Q: A helical glutamate sits amid acidic, basic and oily side chains at this site on bacterial 30S ribosomal protein S23. The binder is a nanobody, numbered sequentially along its chain.

Target: MQVTSLQVEAHVPTITRFEEIEAWQSARQLTQRIYALSSQGAFARDFGLRDQMRRASVSVMSNIAEGFESRTQGLFVEFLGRAKGSAGKLRAQLYAGLDAGYIEQALFHELTQLAELCSRQIARFMQYLSNAGAERRLREEYTEYQLPDAD

Starting binder: QVQLQESGGGLVQAGGSLRLSCAASGNIFSKLDFGWYRQAPGKERELVASIGREVGINYADSVKGRFTISRDNAKNTVYLQMNSLKPEDTAVYYCAAGDSRRISIFVGSEEKYDYWGQGTQVTVSS

Computed backbone of the complex, before any changes:
């Protein structure tokens, strides 16, 4: 669902592409890092963990995008919840990579911080959509039969 | 409480390079996220690059592969290395900083940042 700005704060942006979502950009970076990391050394030959982690990272990206393209607020929030779950799954899998010796401690901390950032960005967006939807319903109930001028 | 001072701007020929610096005063540099914005005459200010406290580097599509943002916590300075400059990169460049705990929803949102520098002019001649 497209977020429509209120006239008083008429400057709440209306986005037209999921690339404009910060969480999606963070998920893209996570994915890029996981593919680079899992393409090297013994990690590249551990098909089980490699594929699981790649799938989880891509799932964060794809759920955010699918939610955006769903064009309903409820579905968008639902897909964002799935994306948040995948970010948590990936964060858990980072421990498996650390314990297997595929990921050094400094890189583990860095990737963990990026996954946590992504998760917080998703949560903030879910909250934003929930508040915007509630606010929109109240305004729609009050101004239901007025069509806004095309600007 | 935080003051930002940009430097390193100037006149450069197309294809050339410049390195912008943003020095931050105060003792909370390590708790800040930073962004570089630019504003060409008659245009809206736009995000060029951003860098988080620990992670999170983003670039505008128009500068990917040519610009690099970095930070040096020991020197309380953020850098923007600009390579392969084009005339369309001509603008006033602004450094911006905000609390790293503030979570931005949309790429480029200026609401992320509380502190802004005065700007430095970059002019790219053809």
């Amino acid at each position: 669902m497209q977020v429509t700005s209120l006239q008083v704060e008429a400057h709440v942006p209306t986005i037209t592409r999921f690339e404009e979502i910060e969480a999606w950009q963070s998920a893209r970076q996570l994915t890029q890092r996981i593919y680079a990391l899992s393409s090297q050394g013994a990690f590249a030959r551990d098909f089980g963990l490699r594929d699981q982690m790649r799938r989880a990272s891509v799932s964060v990206m794809s759920n955010i995008a699918e939610g955006f393209e769903s064009r309903t607020q409820g579905l968008f929030v639902e897909f964002l919840g799935r994306a948040k779950g995948s970010a948590g799954k990936l964060r858990a899998q980072l421990y498996a990579g650390l314990d297997a010796g595929y990921i050094e401690q400094a890189l583990f901390h860095e990737l963990t911080q990026l996954a946590e950032l992504c998760s917080r960005q998703i949560a903030r967006f879910m909250q934003y959509l929930s508040n915007a939807g509630a606010e929109r319903r109240l305004r729609e109930e009050y101004t239901e039969y007025q069509l806004p001028d095309a600007d | 409480q935080v003051q930002l001072q940009e430097s390193g701007g100037g006149l450069v020929q197309a294809g050339g390079s410049l390195r912008l610096s943003c020095a931050a005063s105060g003792n909370i540099f390590s708790k800040l996220d930073f962004g570089w914005y630019r504003q060409a005459p008659g245009k809206e200010r736009e995000l060029v690059a951003s860098i988080g406290r620990e992670v999170g580097i983003n670039y505008a599509d128009s500068v990917k592969g040519r610009f690099t943002i970095s930070r040096d916590n020991a020197k309380n300075t953020v850098y923007l290395q600009m390579n392969s400059l084009k005339p369309e990169d001509t603008a006033v460049y602004y450094c911006a900083a905000g609390d790293s705990r503030r979570i931005s929803i949309f790429v480029g949102s200026e609401e992320k940042y509380d502190y802004w520098g005065q700007g430095t002019q970059v002019t790219v001649s053809s």

Where do they meet?

A: All structures and binding effects here are computed, not measured. The binder's CDR3 pairs backbones with that glutamate, target E22, through I105, and with target E20 through V107. Binder I103 and F106 pack alongside, while CDR2 reaches target Q29 and the helix bearing L114.

Q: In which direction does the binder mutation V107P push predicted binding?

A: Sharply downward, with no reliable pose. Proline lacks an amide hydrogen and constrains the chain, which probably disrupts the backbone pairing with target E20.

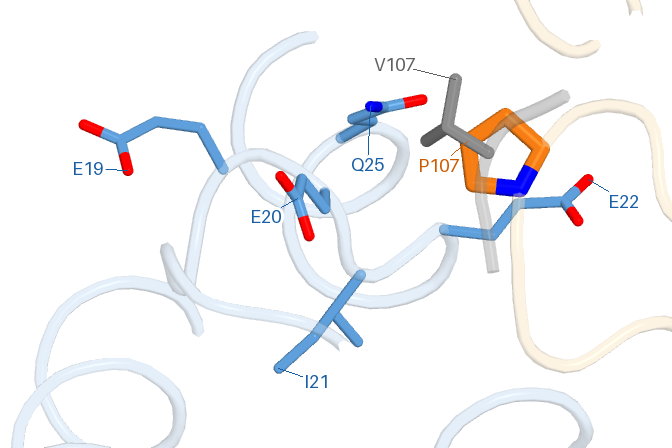
V107P near target E20 and E22, with the old side chain gray, the new orange and target residues blue. The close-ups each come from a single predicted structure, whose polar contacts are dashed; the discussion ignores those that don't recur across predictions.

Q: With G56H+I103R, is predicted binding tightened or loosened?

A: Greatly loosened, and the pose is uncertain. Binder G56 only grazes target Q29, but I103 lies against target R120, Q121 and R124. Another arginine there may be repelled, though histidine could also contribute.

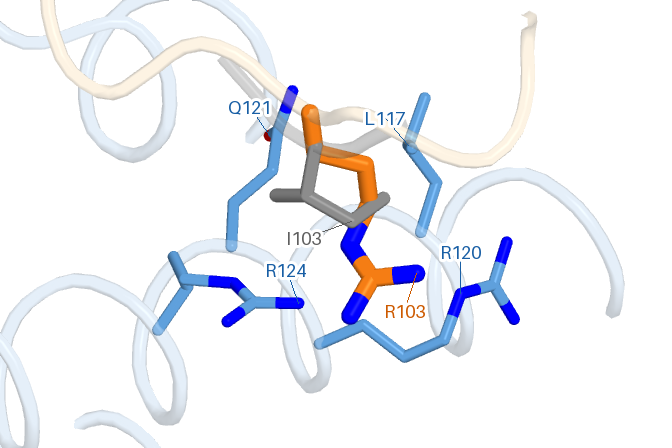
I103R with target R120, Q121 and R124.

Q: How is the expected effect of V55A+I57A classified?

A: Decreased binding. In CDR2, position 55 loses its packing on target E110, Q113 and L114, and 57 loses its backbone hydrogen bond to target Q29. Alanines may be too small to seat this loop.

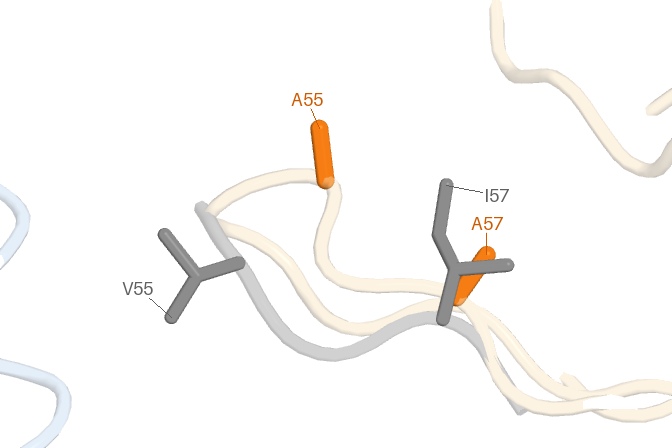
V55A+I57A, with the old binder laid onto the new pose.

Q: What happens to binding in the I105F variant?

A: It likely falls steeply, leaving no dependable pose. Isoleucine fits against target R124, F125 and Y128, where a rigid ring may be too bulky.

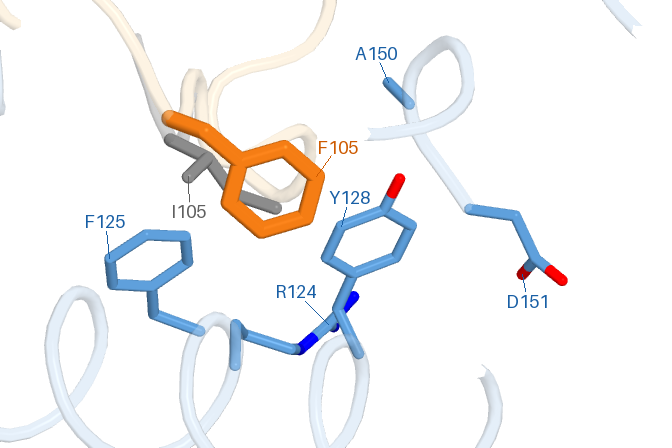
I105F with target R124, F125 and Y128.

Q: What is expected of S104D relative to the baseline, still the starting design?

A: Likely impaired binding. Serine rests against target E22, and aspartate puts a negative charge beside that carboxylate, presumably causing repulsion.

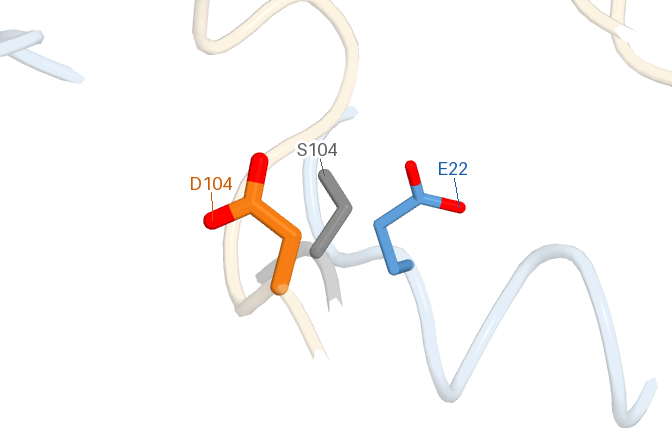
S104D beside target E22.

Q: Which way does I57Q+N58V+I103Y+S104H move predicted binding?

A: Far downward, without a credible pose. Valine cannot offer asparagine's side-chain hydrogen bonding near target Q29, and two rings enter CDR3 beside target R124 and E22. Their effects cannot be separated.

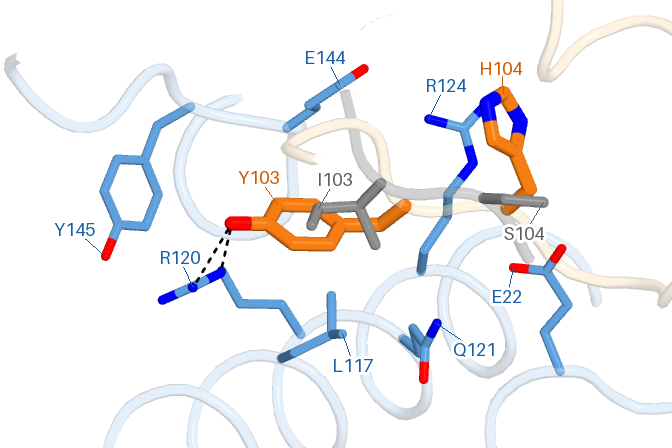
I103Y+S104H with target E22, R120, Q121 and R124.

Q: Does I105L+V107F tighten or loosen modelled binding?

A: It loosens it, by the look of it. Leucine keeps isoleucine's contacts. Phenylalanine keeps the backbone bond to target E20, trades packing on E22 for Q25, and adds a backbone hydrogen bond to E22. Binder V55 slips off target L114, but the contacts do not clearly explain the decline.

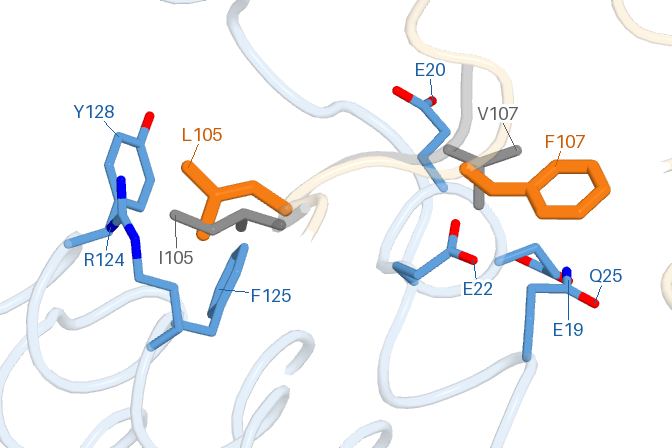
I105L+V107F with target E20, E22, Q25 and F125.

Q: Is predicted binding increased, decreased or unchanged by K31I+G56D+I105N+V107F?

A: Greatly decreased, with the pose unresolved. Binder K31, in CDR1, has no lasting contact to lose. Polar asparagine plausibly suits target F125 and Y128 poorly, though no mutation is isolated here.

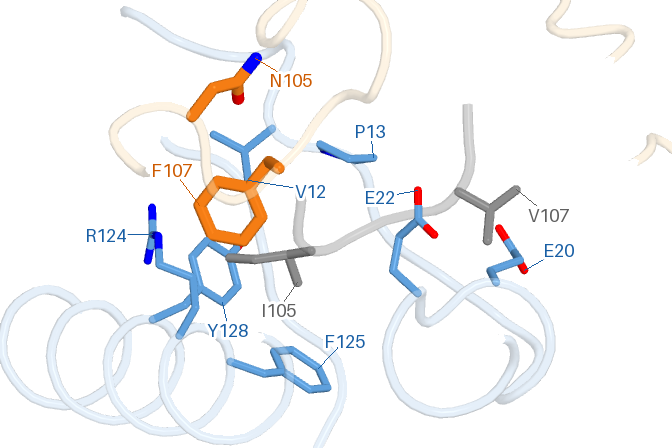
I105N+V107F laid onto the earlier design's pose, near target E20, E22, F125 and Y128.

Q: What becomes of binding with I105P?

A: It likely drops a long way, and no trustworthy pose emerges. Proline probably spoils both the backbone pairing with target E22 and the packing isoleucine supplies.

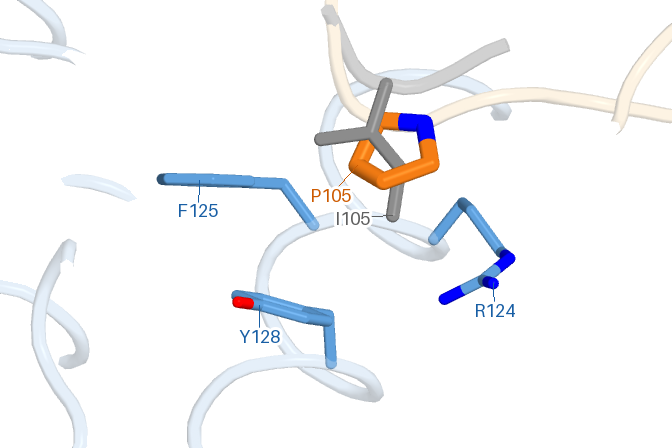
I105P with target R124, F125 and Y128.

Q: How should R53E+G56L+V107R+E111G compare with the baseline?

A: Binding is likely impaired. Leucine gains target L117, and arginine keeps valine's contacts while adding target Q25. Binder positions 53 and 111 stay out of steady contact, and F106 loses target P13. These mixed changes leave the cause unclear.

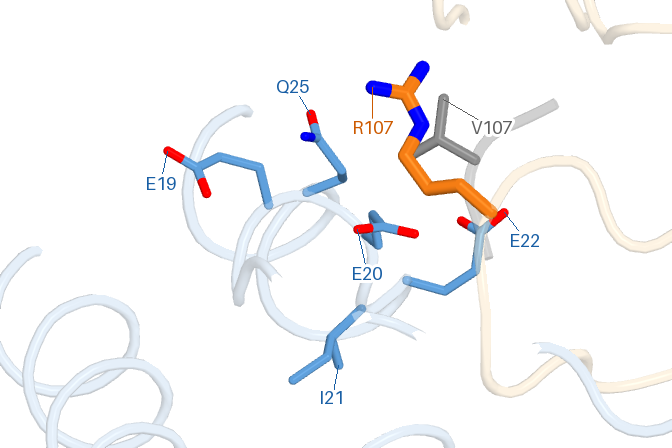
V107R with target E20, E22 and Q25.

Q: Where does G56E+I103S+F106Y+V107L send predicted binding?

A: Steeply downward, with no settled pose. Serine offers less packing surface at 103, and tyrosine brings a hydroxyl toward the largely nonpolar target P13, I15, F125 and Y128. Any of the mutations could contribute.

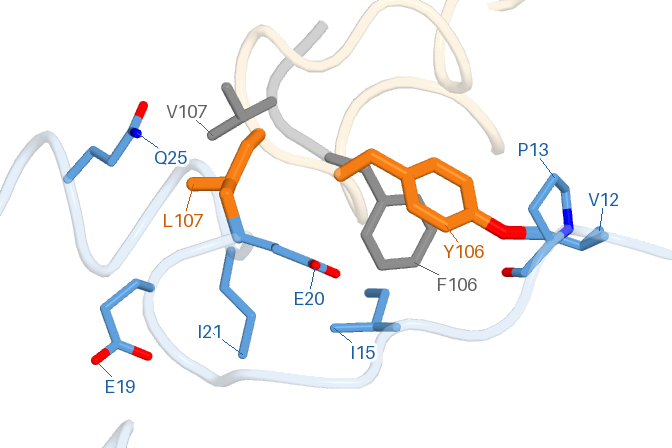
F106Y+V107L with target P13, I15, E20 and Q25.

Q: With I103E+S104G, is modelled binding tighter or looser?

A: Looser, it seems. Glutamate forms a salt bridge with target R120 and still lies against R124, but gives up packing on Q121. Glycine only brushes target E22 and Q121, while binder V55 gains target L117. Lost packing or added flexibility may outweigh the charge pair.

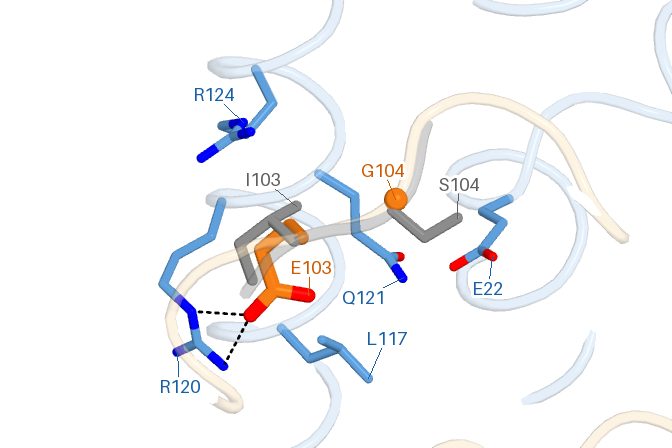
I103E+S104G with target E22, R120, Q121 and R124.

Q: How is the predicted effect of R101S+F106K classified?

A: Increased binding, so both mutations enter the baseline. Lysine leaves target F125 and Y128, keeps P13 and I15, packs against T14 and E20, and hydrogen-bonds to the T14 backbone. Its long chain and polar tip may suit this loop. Binder V107 also gains target Q25. Position 101 makes no steady contact either way, but could still share the credit.

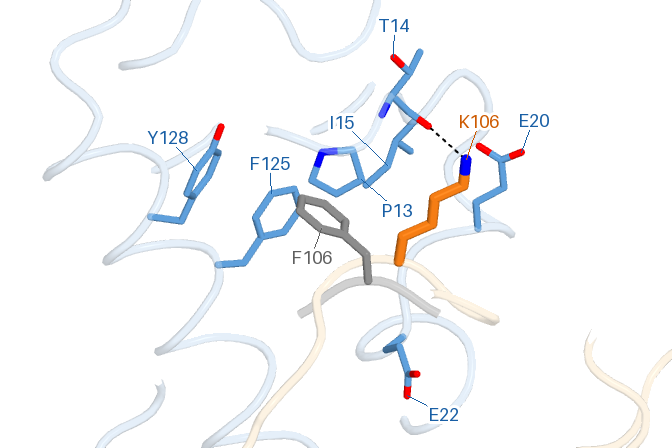
F106K with target P13, T14, I15 and E20.

Q: What happens to binding with E54R+K106Q?

A: It likely goes far down. Arginine replaces packing on target Q113 with a hydrogen bond, while glutamine keeps the T14 backbone bond but packs only on P13 and I15. The pose shifts, and binder K112 gains a salt bridge with target E22. However, CDR2 loses its hydrogen bonds to target Q29 and its packing on E110, which may be the greater cost.

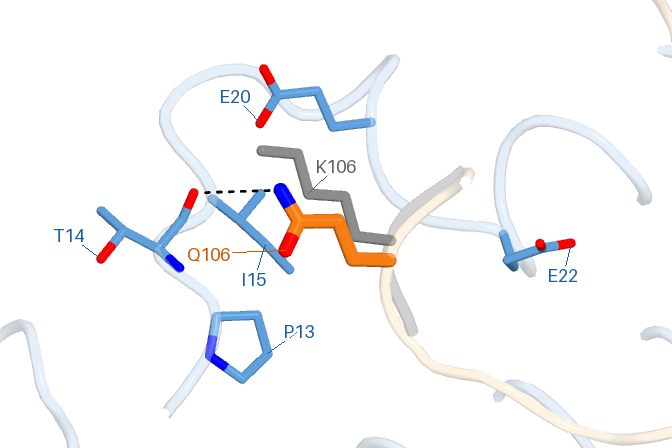
K106Q with target P13, T14, I15 and E20.

Q: What is expected of R53E+G56Y+K106F+V107F against the baseline?

A: Likely improved binding, and this becomes the baseline. Where glycine makes only glancing contact, tyrosine hydrogen-bonds to target E22 and packs against E22, S26, Q29, L114 and L117. Binder F106 regains target F125 and Y128 while giving up T14 and E20. Binder F107 holds target E20 and Q25, and E53 grazes target Q113. The pose shifts, bringing binder S104 against target E22. Tyrosine looks important, but this trial cannot isolate it.

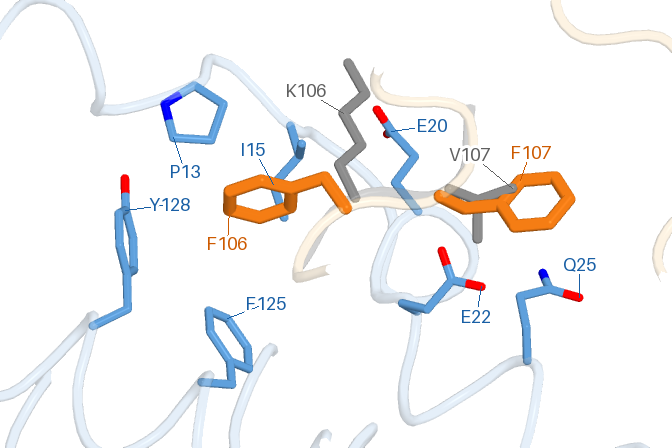
K106F+V107F with target P13, I15, E20, Q25, F125 and Y128.

Q: In which direction does Y56F push predicted binding?

A: Strongly downward. Without the hydroxyl, the ring loses target E22, S26 and Q29 and lies against Q113, L114 and L117. Binder S104 also loses a hydrogen bond to E22. The hydroxyl apparently anchors the ring between the helices.

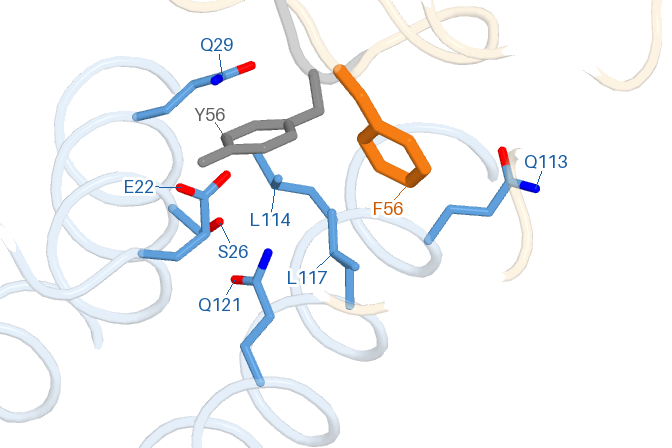
Y56F with target E22, Q29, L114 and L117.

Q: Does Y56Q+F107L tighten or loosen predicted binding?

A: It loosens it greatly. Glutamine retains only target L117, suggesting that polarity cannot replace the ring. Leucine keeps phenylalanine's contacts and adds target E22, while binder V55 loses target E110 and binder S104 stops packing on E22.

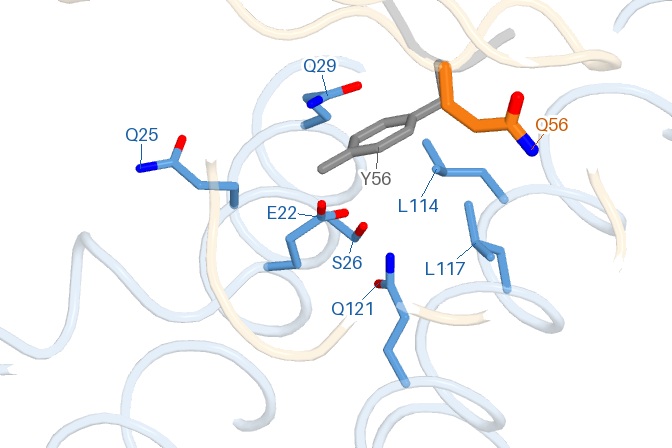
Y56Q with target E22, Q29, L114 and L117.

Q: How is the expected effect of G52I classified?

A: Increased binding, and the mutation is kept. Glycine makes no steady contact, whereas isoleucine packs against target L117. Binder E53 gains a salt bridge with target R120 and a backbone hydrogen bond to Q113, which binder V55 now packs against too. The added bulk may settle CDR2 onto this helix.

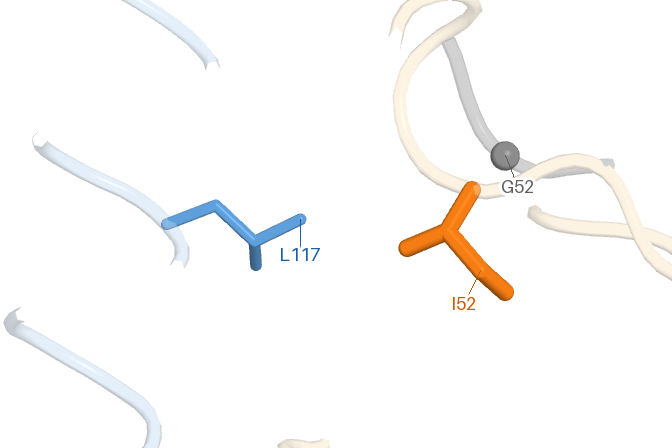
G52I beside target L117.

Q: Which design is best overall?

A: The one carrying G52I+R53E+G56Y+R101S+V107F, predicted to bind far better than the start, with a confidently modelled interface.

Final binder: QVQLQESGGGLVQAGGSLRLSCAASGNIFSKLDFGWYRQAPGKERELVASIIEEVYINYADSVKGRFTISRDNAKNTVYLQMNSLKPEDTAVYYCAAGDSSRISIFFGSEEKYDYWGQGTQVTVSS

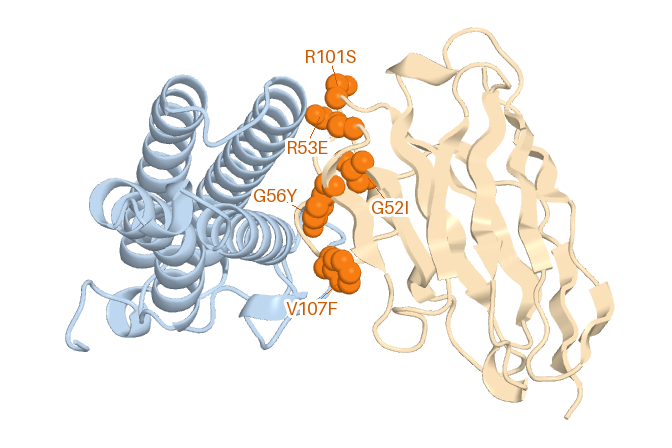
The final complex, target pale blue and binder pale orange, with side chains that differ from the start as orange spheres.

Q: What does this target want from a binder?

A: The predictions favor a CDR3 that pairs backbones with target E22 and E20 through positions 105 and 107. Isoleucine suits 103 and 105, against the helix bearing target R124, and small, neutral serine suits 104. Position 106 accommodates phenylalanine or lysine, and 107 valine or phenylalanine, depending on the accompanying mutations.

In CDR2, they favor tyrosine at 56, with both ring and hydroxyl, and isoleucine at 52 against target L117. Binder E53 pairs with target R120, V55 covers target L114, and I57 and N58 hold target Q29.

They disfavor proline at 105 or 107, phenylalanine at 105, aspartate beside target E22, removing the hydroxyl at 56, and trimming 55 and 57 together to alanine.